The starting design is a 77-residue minibinder that sits against a largely helical face of a GGDEF domain-containing protein from Deinococcus.

Target sequence: MTVSVAAILGTALVALERWWTLRTLGTRDSLTGMGNRLAFTRAVEHRWPGRAGRPLGLLLVDLSGFQAVNEKYGRGAGDEVLRDLAARLQAQKRRGDLVFRWGPDEFAVLLDNVGPAEIGGLSDSLIASLDGLGYRDLPLRASVGAATTSPDTSGPADLLEAASRSRYRMKYGQAQRE

Starting binder sequence: DIYERLRELFREALERGYSFEEVARRARELGIPREAIERNPRRLREAYERFLEAARRGNLFDRDFARDKFIILLFFP

The two are predicted to dock like this:
């Protein structure tokens, strides 16, 4: 029983390519090309030590009505909506900001060097850029939450909690209009 | 996706009346490391209790926020 050196090397190259592909898929969302939740976690942890001199801002975005698009028009329509949303987020982001797909209809924008004086304007600009998001007869409502680090922000979880609270405040205020 | 499965676990928790211990055990079965649960068990328990109370009162804001706070605490210190 003999295995050539060429066969061993060929097998190893295939395994390395497969490992690299799986590692890349582990940090990216295939639909949008954005970072995924793992990539988000790593980005926050990387920037966290420097936050005293460069405050972190966080915008969380979700889509009310996204499931109805999938139900009425199929998953392809929902995918088009998510690609449209991702494109709008990419067009709005500044140099140094990062965009992530956090969940099926949820996105995160990690803002570089953004404090309380700046984040409100960035949030408002993002909300405005999502105006008219929808699919055919189904408008979508984006809910955006915003938070930035402060001396009272003891860990990344606290930043996420603040942004999540802000997002749900907007989401349930919007839902009451209908 | 572990995030969506955790959200589904919280829906099941309301339907079946899971204790905090049951939710923690089922989170472990989904792949959450023991260290994530042991990092701050008081904050996790508090978030779960607020989730249950908000659900009983029909407070959608507090329910969804408390659920997501629990999940956030699993991913971050």
């Amino acid at each position: 029983m003999t295995v050539s050196v060429a066969a061993i090397l060929g097998t190893a190259l295939v395994a390395l390519e497969r490992w690299w592909t799986l590692r890349t898929l582990g940090t990216r969302d295939s639909l949008t090309g954005m970072g995924n939740r793992l990539a988000f976690t790593r980005a926050v942890e990387h920037r966290w030590p420097g936050r005293a001199g460069r405050p972190l801002g966080l915008l969380l975005v979700d889509l009310s009505g996204f499931q109805a698009v999938n139900e009425k028009y199929g998953r392809g329509a929902g995918d088009e909506v998510l690609r449209d949303l991702a494109a709008r987020l990419q067009a709005q982001k500044r140099r140094g900001d990062l965009v992530f797909r956090w969940g099926p209809d949820e996105f995160a924008v990690l803002l570089d060097n953004v404090g309380p004086a700046e984040i409100g304007g960035l949030s408002d600009s993002l909300i405005a850029s999502l105006d008219g998001l929808g699919y055919r007869d189904l408008p979508l409502r984006a809910s955006v939450g915003a938070a930035t680090t402060s001396p009272d922000t003891s860990g990344p979880a606290d930043l996420l909690e603040a942004a999540s609270r802000s997002r749900y405040r907007m989401k349930y205020g919007q839902a009451q209009r209908e | 996706d572990i995030y969506e499965r955790l959200r589904e676990l919280f829906r099941e928790a309301l339907e079946r009346g899971y204790s905090f211990e049951e939710v923690a055990r089922r989170a472990r079965e989904l792949g959450i490391p023991r260290e994530a649960i042991e990092r701050n068990p008081r904050r996790l328990r508090e978030a779960y209790e607020r989730f249950l109370e908000a659900a009983r009162r029909g407070n959608l804001f507090d329910r969804d926020f408390a659920r997501d706070k629990f999940i956030i605490l699993l991913f971050f210190p």

Binder helix 5 runs along the target helix bearing E161, S164, R165, R167 and Y168, and the binder's I72 and F76 cover a mostly nonpolar patch around target A157 and L160. The binder's N-terminus and helix 1 reach target R37, W102, P104 and E106, while R43 in binder helix 4 forms salt bridges with target D158 and E161. All structures and effects reported here are model predictions, plausible but untested by experiment. Each mutant is built on the running best, initially the starting design, and compared with it.

The first mutant carries R7Y in helix 1, and predicted affinity decreases sharply. The binder's R7 forms a salt bridge with target E106 and a hydrogen bond to Y168, although it also lies near the like-charged R167. The mutant has no reliable pose, so its contacts cannot be read. Tyrosine cannot supply a positive charge, and losing the pairing with E106 is a likely cause.

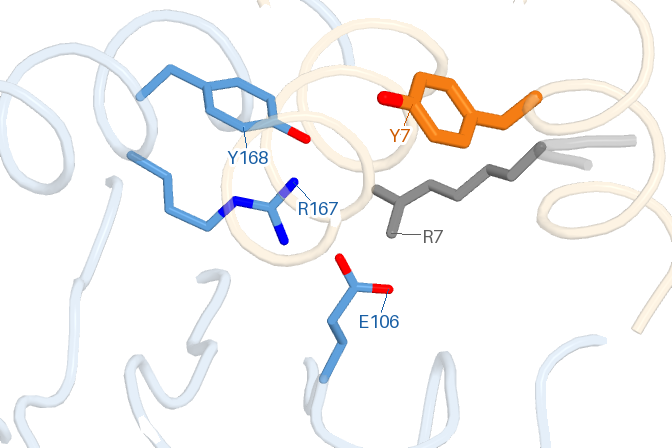
R7Y, laid onto the earlier design's pose, with the old side chain in gray, the new one in orange and target E106, R167 and Y168 in blue. These views use one predicted model apiece and draw its polar contacts as dashes; only those that persist from model to model count as bonds in the text.

With F65Y and I72M together in helix 5, the modelled interaction gets weaker. The binder's F65 lies against target E161, S164 and R165, and I72 rests on A157 and L160. The model cannot place this mutant with confidence. An added hydroxyl may be hard to accommodate at 65, and flexible methionine may fit less snugly than branched isoleucine at 72, but the two effects cannot be separated.

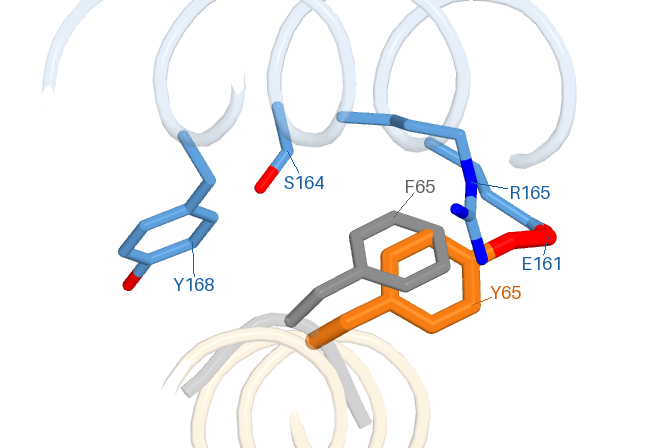
F65Y with target E161, S164, R165 and Y168.

Combining D1N at the N-terminus with I72F is expected to reduce affinity. Asparagine removes the charge that the binder's D1 uses to pair with target R37, while phenylalanine brings a larger, rigid ring to the A157 and L160 patch. Either could be responsible, and the pose is too uncertain to say which. Both replacements of I72 accompany another substitution, so they only suggest a preference for isoleucine.

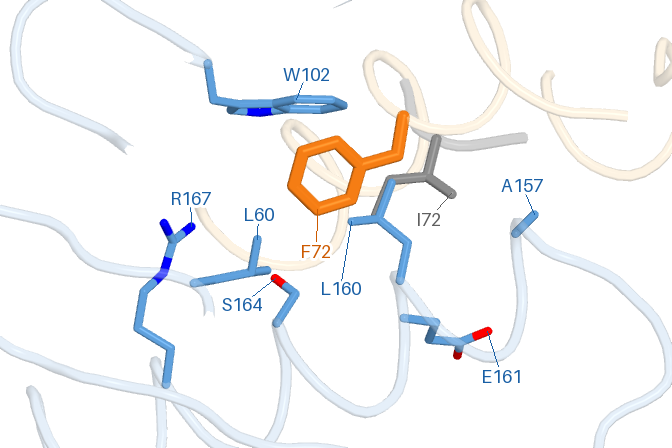
I72F among the target's L60, W102, A157, L160, E161, S164 and R167.

D68Y, in helix 5, makes the modelled interaction much weaker. The binder's D68 forms a salt bridge with target R167 and both hydrogen-bonds to and packs against Y168. No dependable pose emerges with tyrosine. The site appears to favor a short acidic side chain despite the nearby target E106, since the ring gives up the charge pairing and needs considerably more room.

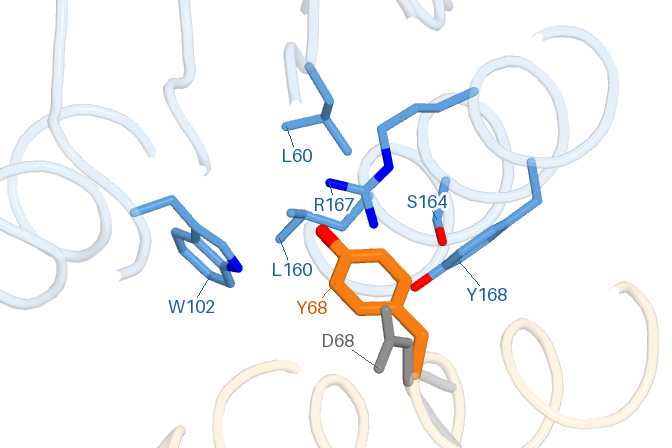
D68Y, laid onto the earlier design's pose, with the target's L60, W102, L160, S164, R167 and Y168.

Predicted affinity decreases greatly for the mutant carrying K69Y and F76M. The binder's K69, in helix 5, lies against target E161, and F76, in the C-terminal loop, nestles among F40, T41, P156, A157 and L160. The mutant's placement is uncertain. Methionine may fill that patch less fully than a phenyl ring, and tyrosine removes a positive charge beside a glutamate, but neither substitution can be blamed individually.

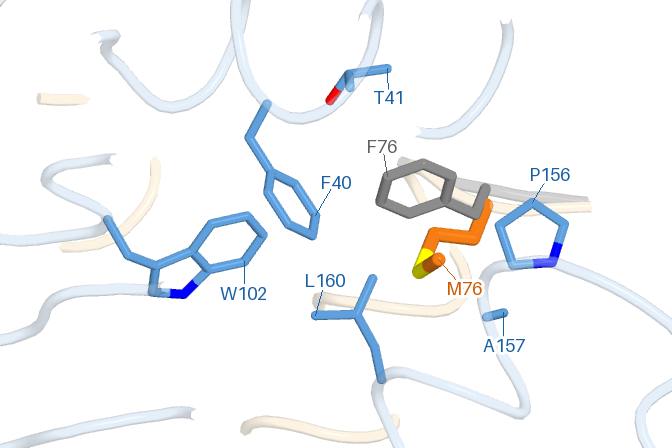
F76M, laid onto the earlier design's pose, with target F40, T41, W102, P156, A157 and L160.

L60P, in helix 5, leaves predicted affinity essentially unchanged. Proline leans on target Y172 as leucine does, and its position near the start of the helix may explain why it is tolerated. Elsewhere, the binder's F75 gains contact with target R37, and its E4 is no longer close to the like-charged E106. These changes bring no net benefit, and the substitution is not kept.

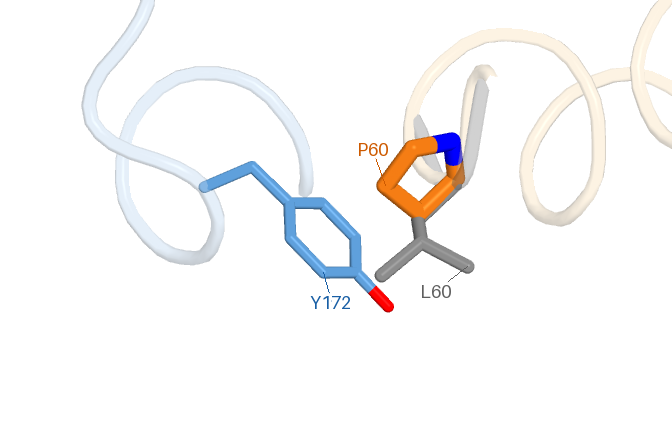
L60P beside target Y172.

The substitution D64W, also in helix 5, is expected to reduce affinity substantially. The binder's D64 fits against target Y168 and Y172 and hydrogen-bonds to the latter. Although an indole might seem a natural partner for tyrosines, the mutant has no well-defined pose. Tryptophan probably crowds a space suited to a small side chain, and it lacks the carboxylate that can accept a hydrogen bond from a tyrosine hydroxyl.

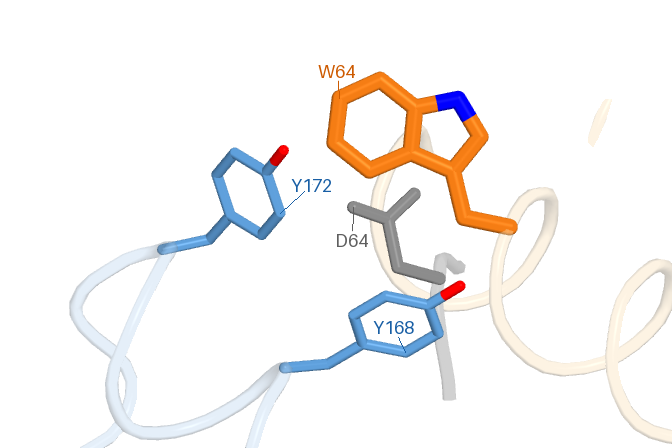
D64W with target Y168 and Y172.

With F61E in helix 5, the modelled interaction gets much stronger. The binder's F61 packs against target Y168, R169 and Y172, and glutamate keeps the same partners, so the contacts alone do not explain the gain. A negative charge may suit the neighborhood of target R165 and R169, although no salt bridge is seen. F61E is carried forward, and this mutant becomes the running best.

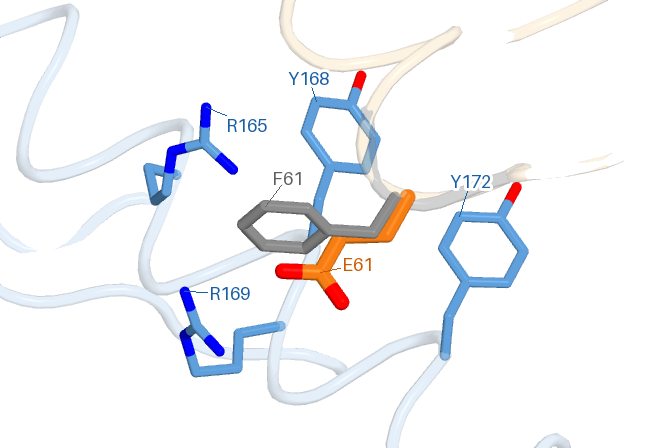
F61E, with the old binder laid onto the new pose, beside target R165, Y168, R169 and Y172.

R67Q and L73V, made together in helix 5, have little effect on the modelled interaction. Glutamine loses the hydrogen bond that the binder's R67 makes to target Y168, and valine, like leucine, only grazes E161. The binder's D68 meanwhile gains a hydrogen bond to target S164. The bond from R67 may be dispensable or may be offset by the new one. Neither substitution is retained.

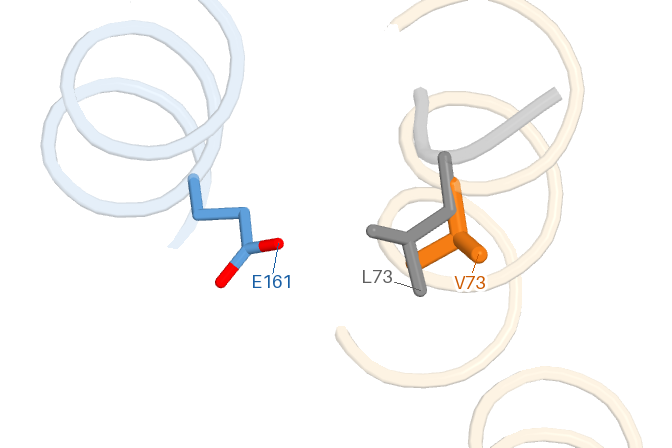
L73V near target E161.

Pairing Y3D in helix 1 with E61W in helix 5 causes a large decrease in predicted affinity. The binder's Y3 rests against target R37 and W102, a contact that a short aspartate is unlikely to reproduce. Tryptophan at 61 removes the negative charge and adds bulk beside target Y168, R169 and Y172. Both changes could contribute, and the model offers no trustworthy pose from which to distinguish them.

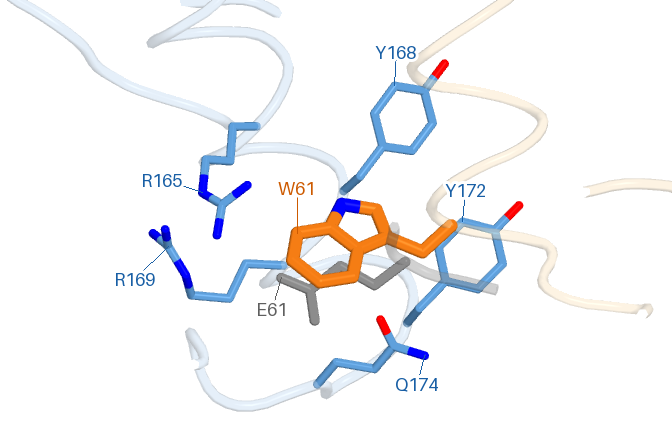
E61W with target R165, Y168, R169, Y172 and Q174.

Predicted affinity stays about the same with R5A in helix 1. Neither arginine nor alanine makes lasting contact with the target from this position, which is consistent with the side chain contributing little. The binder's pose shifts, but the running best remains in place.

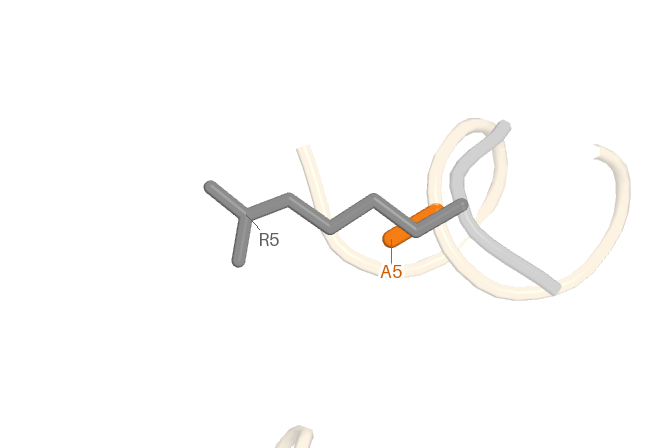
R5A, with no target residue close enough to be drawn.

Y3E on its own makes the modelled interaction weaker. The tyrosine's packing against target R37 and W102 gives way to a salt bridge with R37, and the new carboxylate also lies near the like-charged E106. The pose shifts, the binder's D1 loses its own salt bridge to R37, and its R7 loses the hydrogen bond to target Y168. The new ion pair thus seems merely to replace an existing one, at the cost of aromatic packing. The same loss of packing could contribute to the result for the mutant containing Y3D.

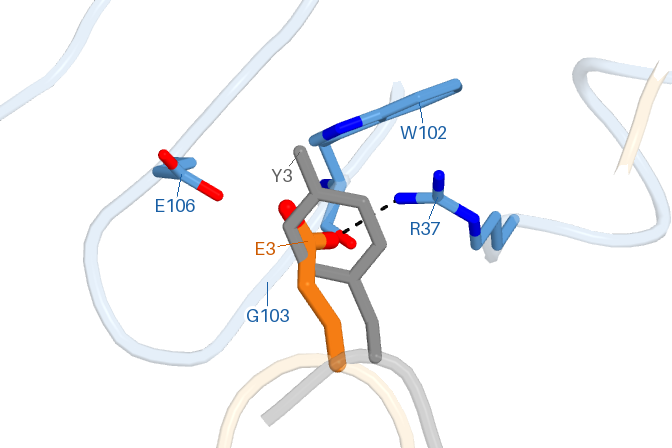
Y3E with target R37, W102, G103 and E106.

I2V, in helix 1, is not expected to alter affinity appreciably. The substitution shortens the side chain by one carbon at a position where neither residue consistently touches the target. It is not carried forward from this mutant.

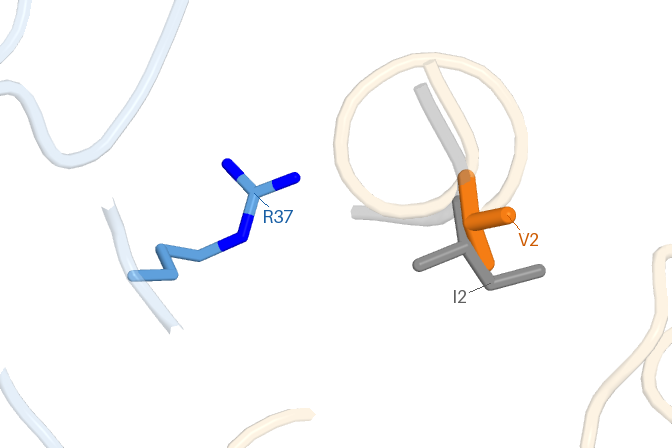
I2V near target R37.

Predicted affinity increases with A66L in helix 5. Neither alanine nor leucine has a persistent target contact, so the effect appears to be indirect. The binder's K69 gains a salt bridge with target E161, while its I72 loses a contact with that same glutamate. The larger side chain may adjust how helix 5 sits within the binder and so bring the lysine into register. A66L joins F61E in the running best.

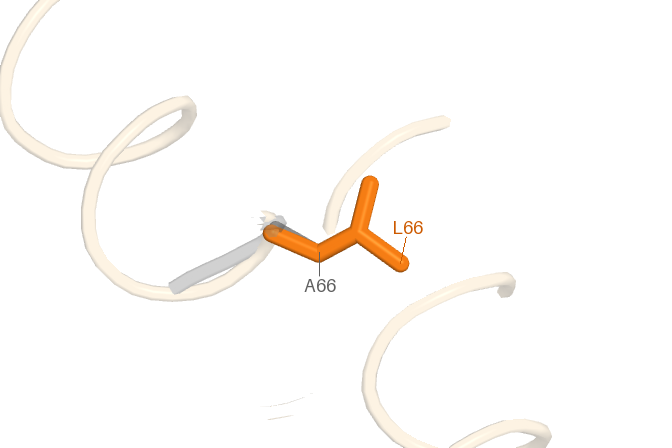
A66L, with no target residue within drawing distance.

When I2V is repeated on this new background, the modelled interaction is again about as strong as before. Position 2 still has no regular partner on the target with either side chain, and the running best keeps its isoleucine.

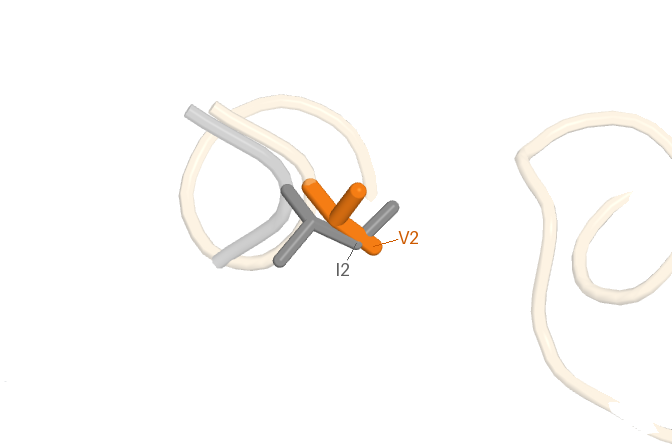
I2V, with no target residue near enough to show.

Together, I2V and F10M in helix 1 are expected to enhance affinity. Neither position engages the target steadily before or after the change, but the binder's C-terminal P77 gains a backbone-to-backbone hydrogen bond with target A157. Because I2V alone is neutral on the same background, the gain points to F10M, either by itself or in concert with the valine. A flexible methionine may let the binder settle slightly differently, although the contacts do not show how. Both substitutions are kept.

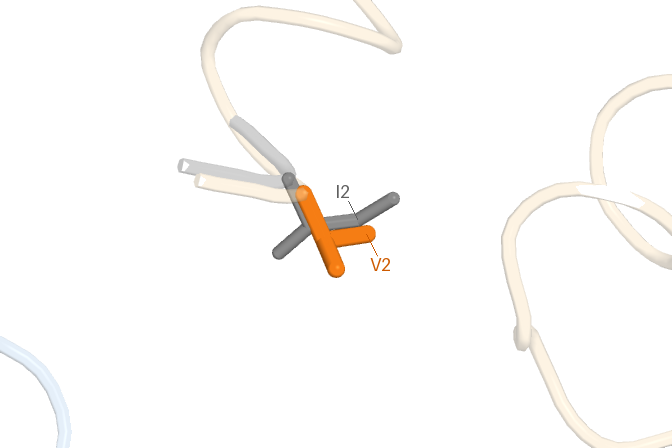
The I2V substitution of the I2V and F10M mutant, with no target residue close enough to be drawn.

This mutant is the best design overall. It carries I2V, F10M, F61E and A66L, its interface is modelled with confidence, and its predicted affinity is far higher than that of the starting design.

Final binder sequence: DVYERLRELMREALERGYSFEEVARRARELGIPREAIERNPRRLREAYERFLEAARRGNLEDRDFLRDKFIILLFFP

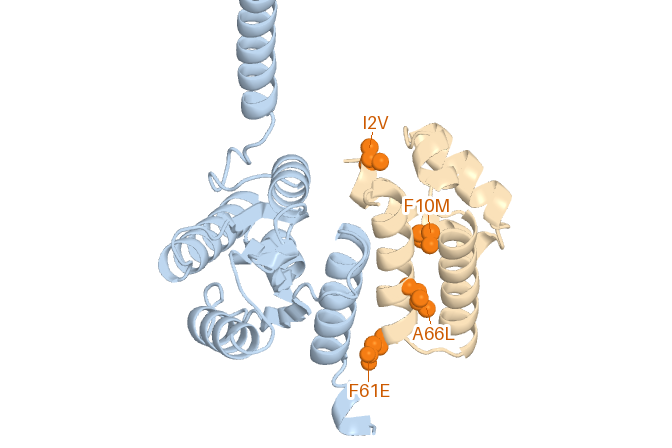
The final complex, with the target in pale blue, the binder in pale orange and the side chains that differ from the start as orange spheres.

Against this target, the predictions favor a binder that combines matched charges with close-fitting side chains along helix 5. The clearest preferences are a positive residue at binder position 7 for target E106, a short acid at 68 for R167 and Y168, a small hydrogen-bond acceptor at 64 for Y172, and glutamate over phenylalanine at 61, near R169. An aromatic ring at 3 suits target R37 and W102. The binder's D1, R43 and K69 supply further salt bridges, and F65, I72 and F76 provide nonpolar packing, although none of these is tested in isolation.

The predictions disfavor bulky aromatics in place of the charged residues at binder positions 7, 64 and 68, and an acid in place of the ring at 3. Positions 2, 5, 60, 67 and 73 tolerate the substitutions tried. Side chains without direct target contact also deserve attention, since leucine at 66 and, alongside valine at 2, methionine at 10 are expected to enhance affinity.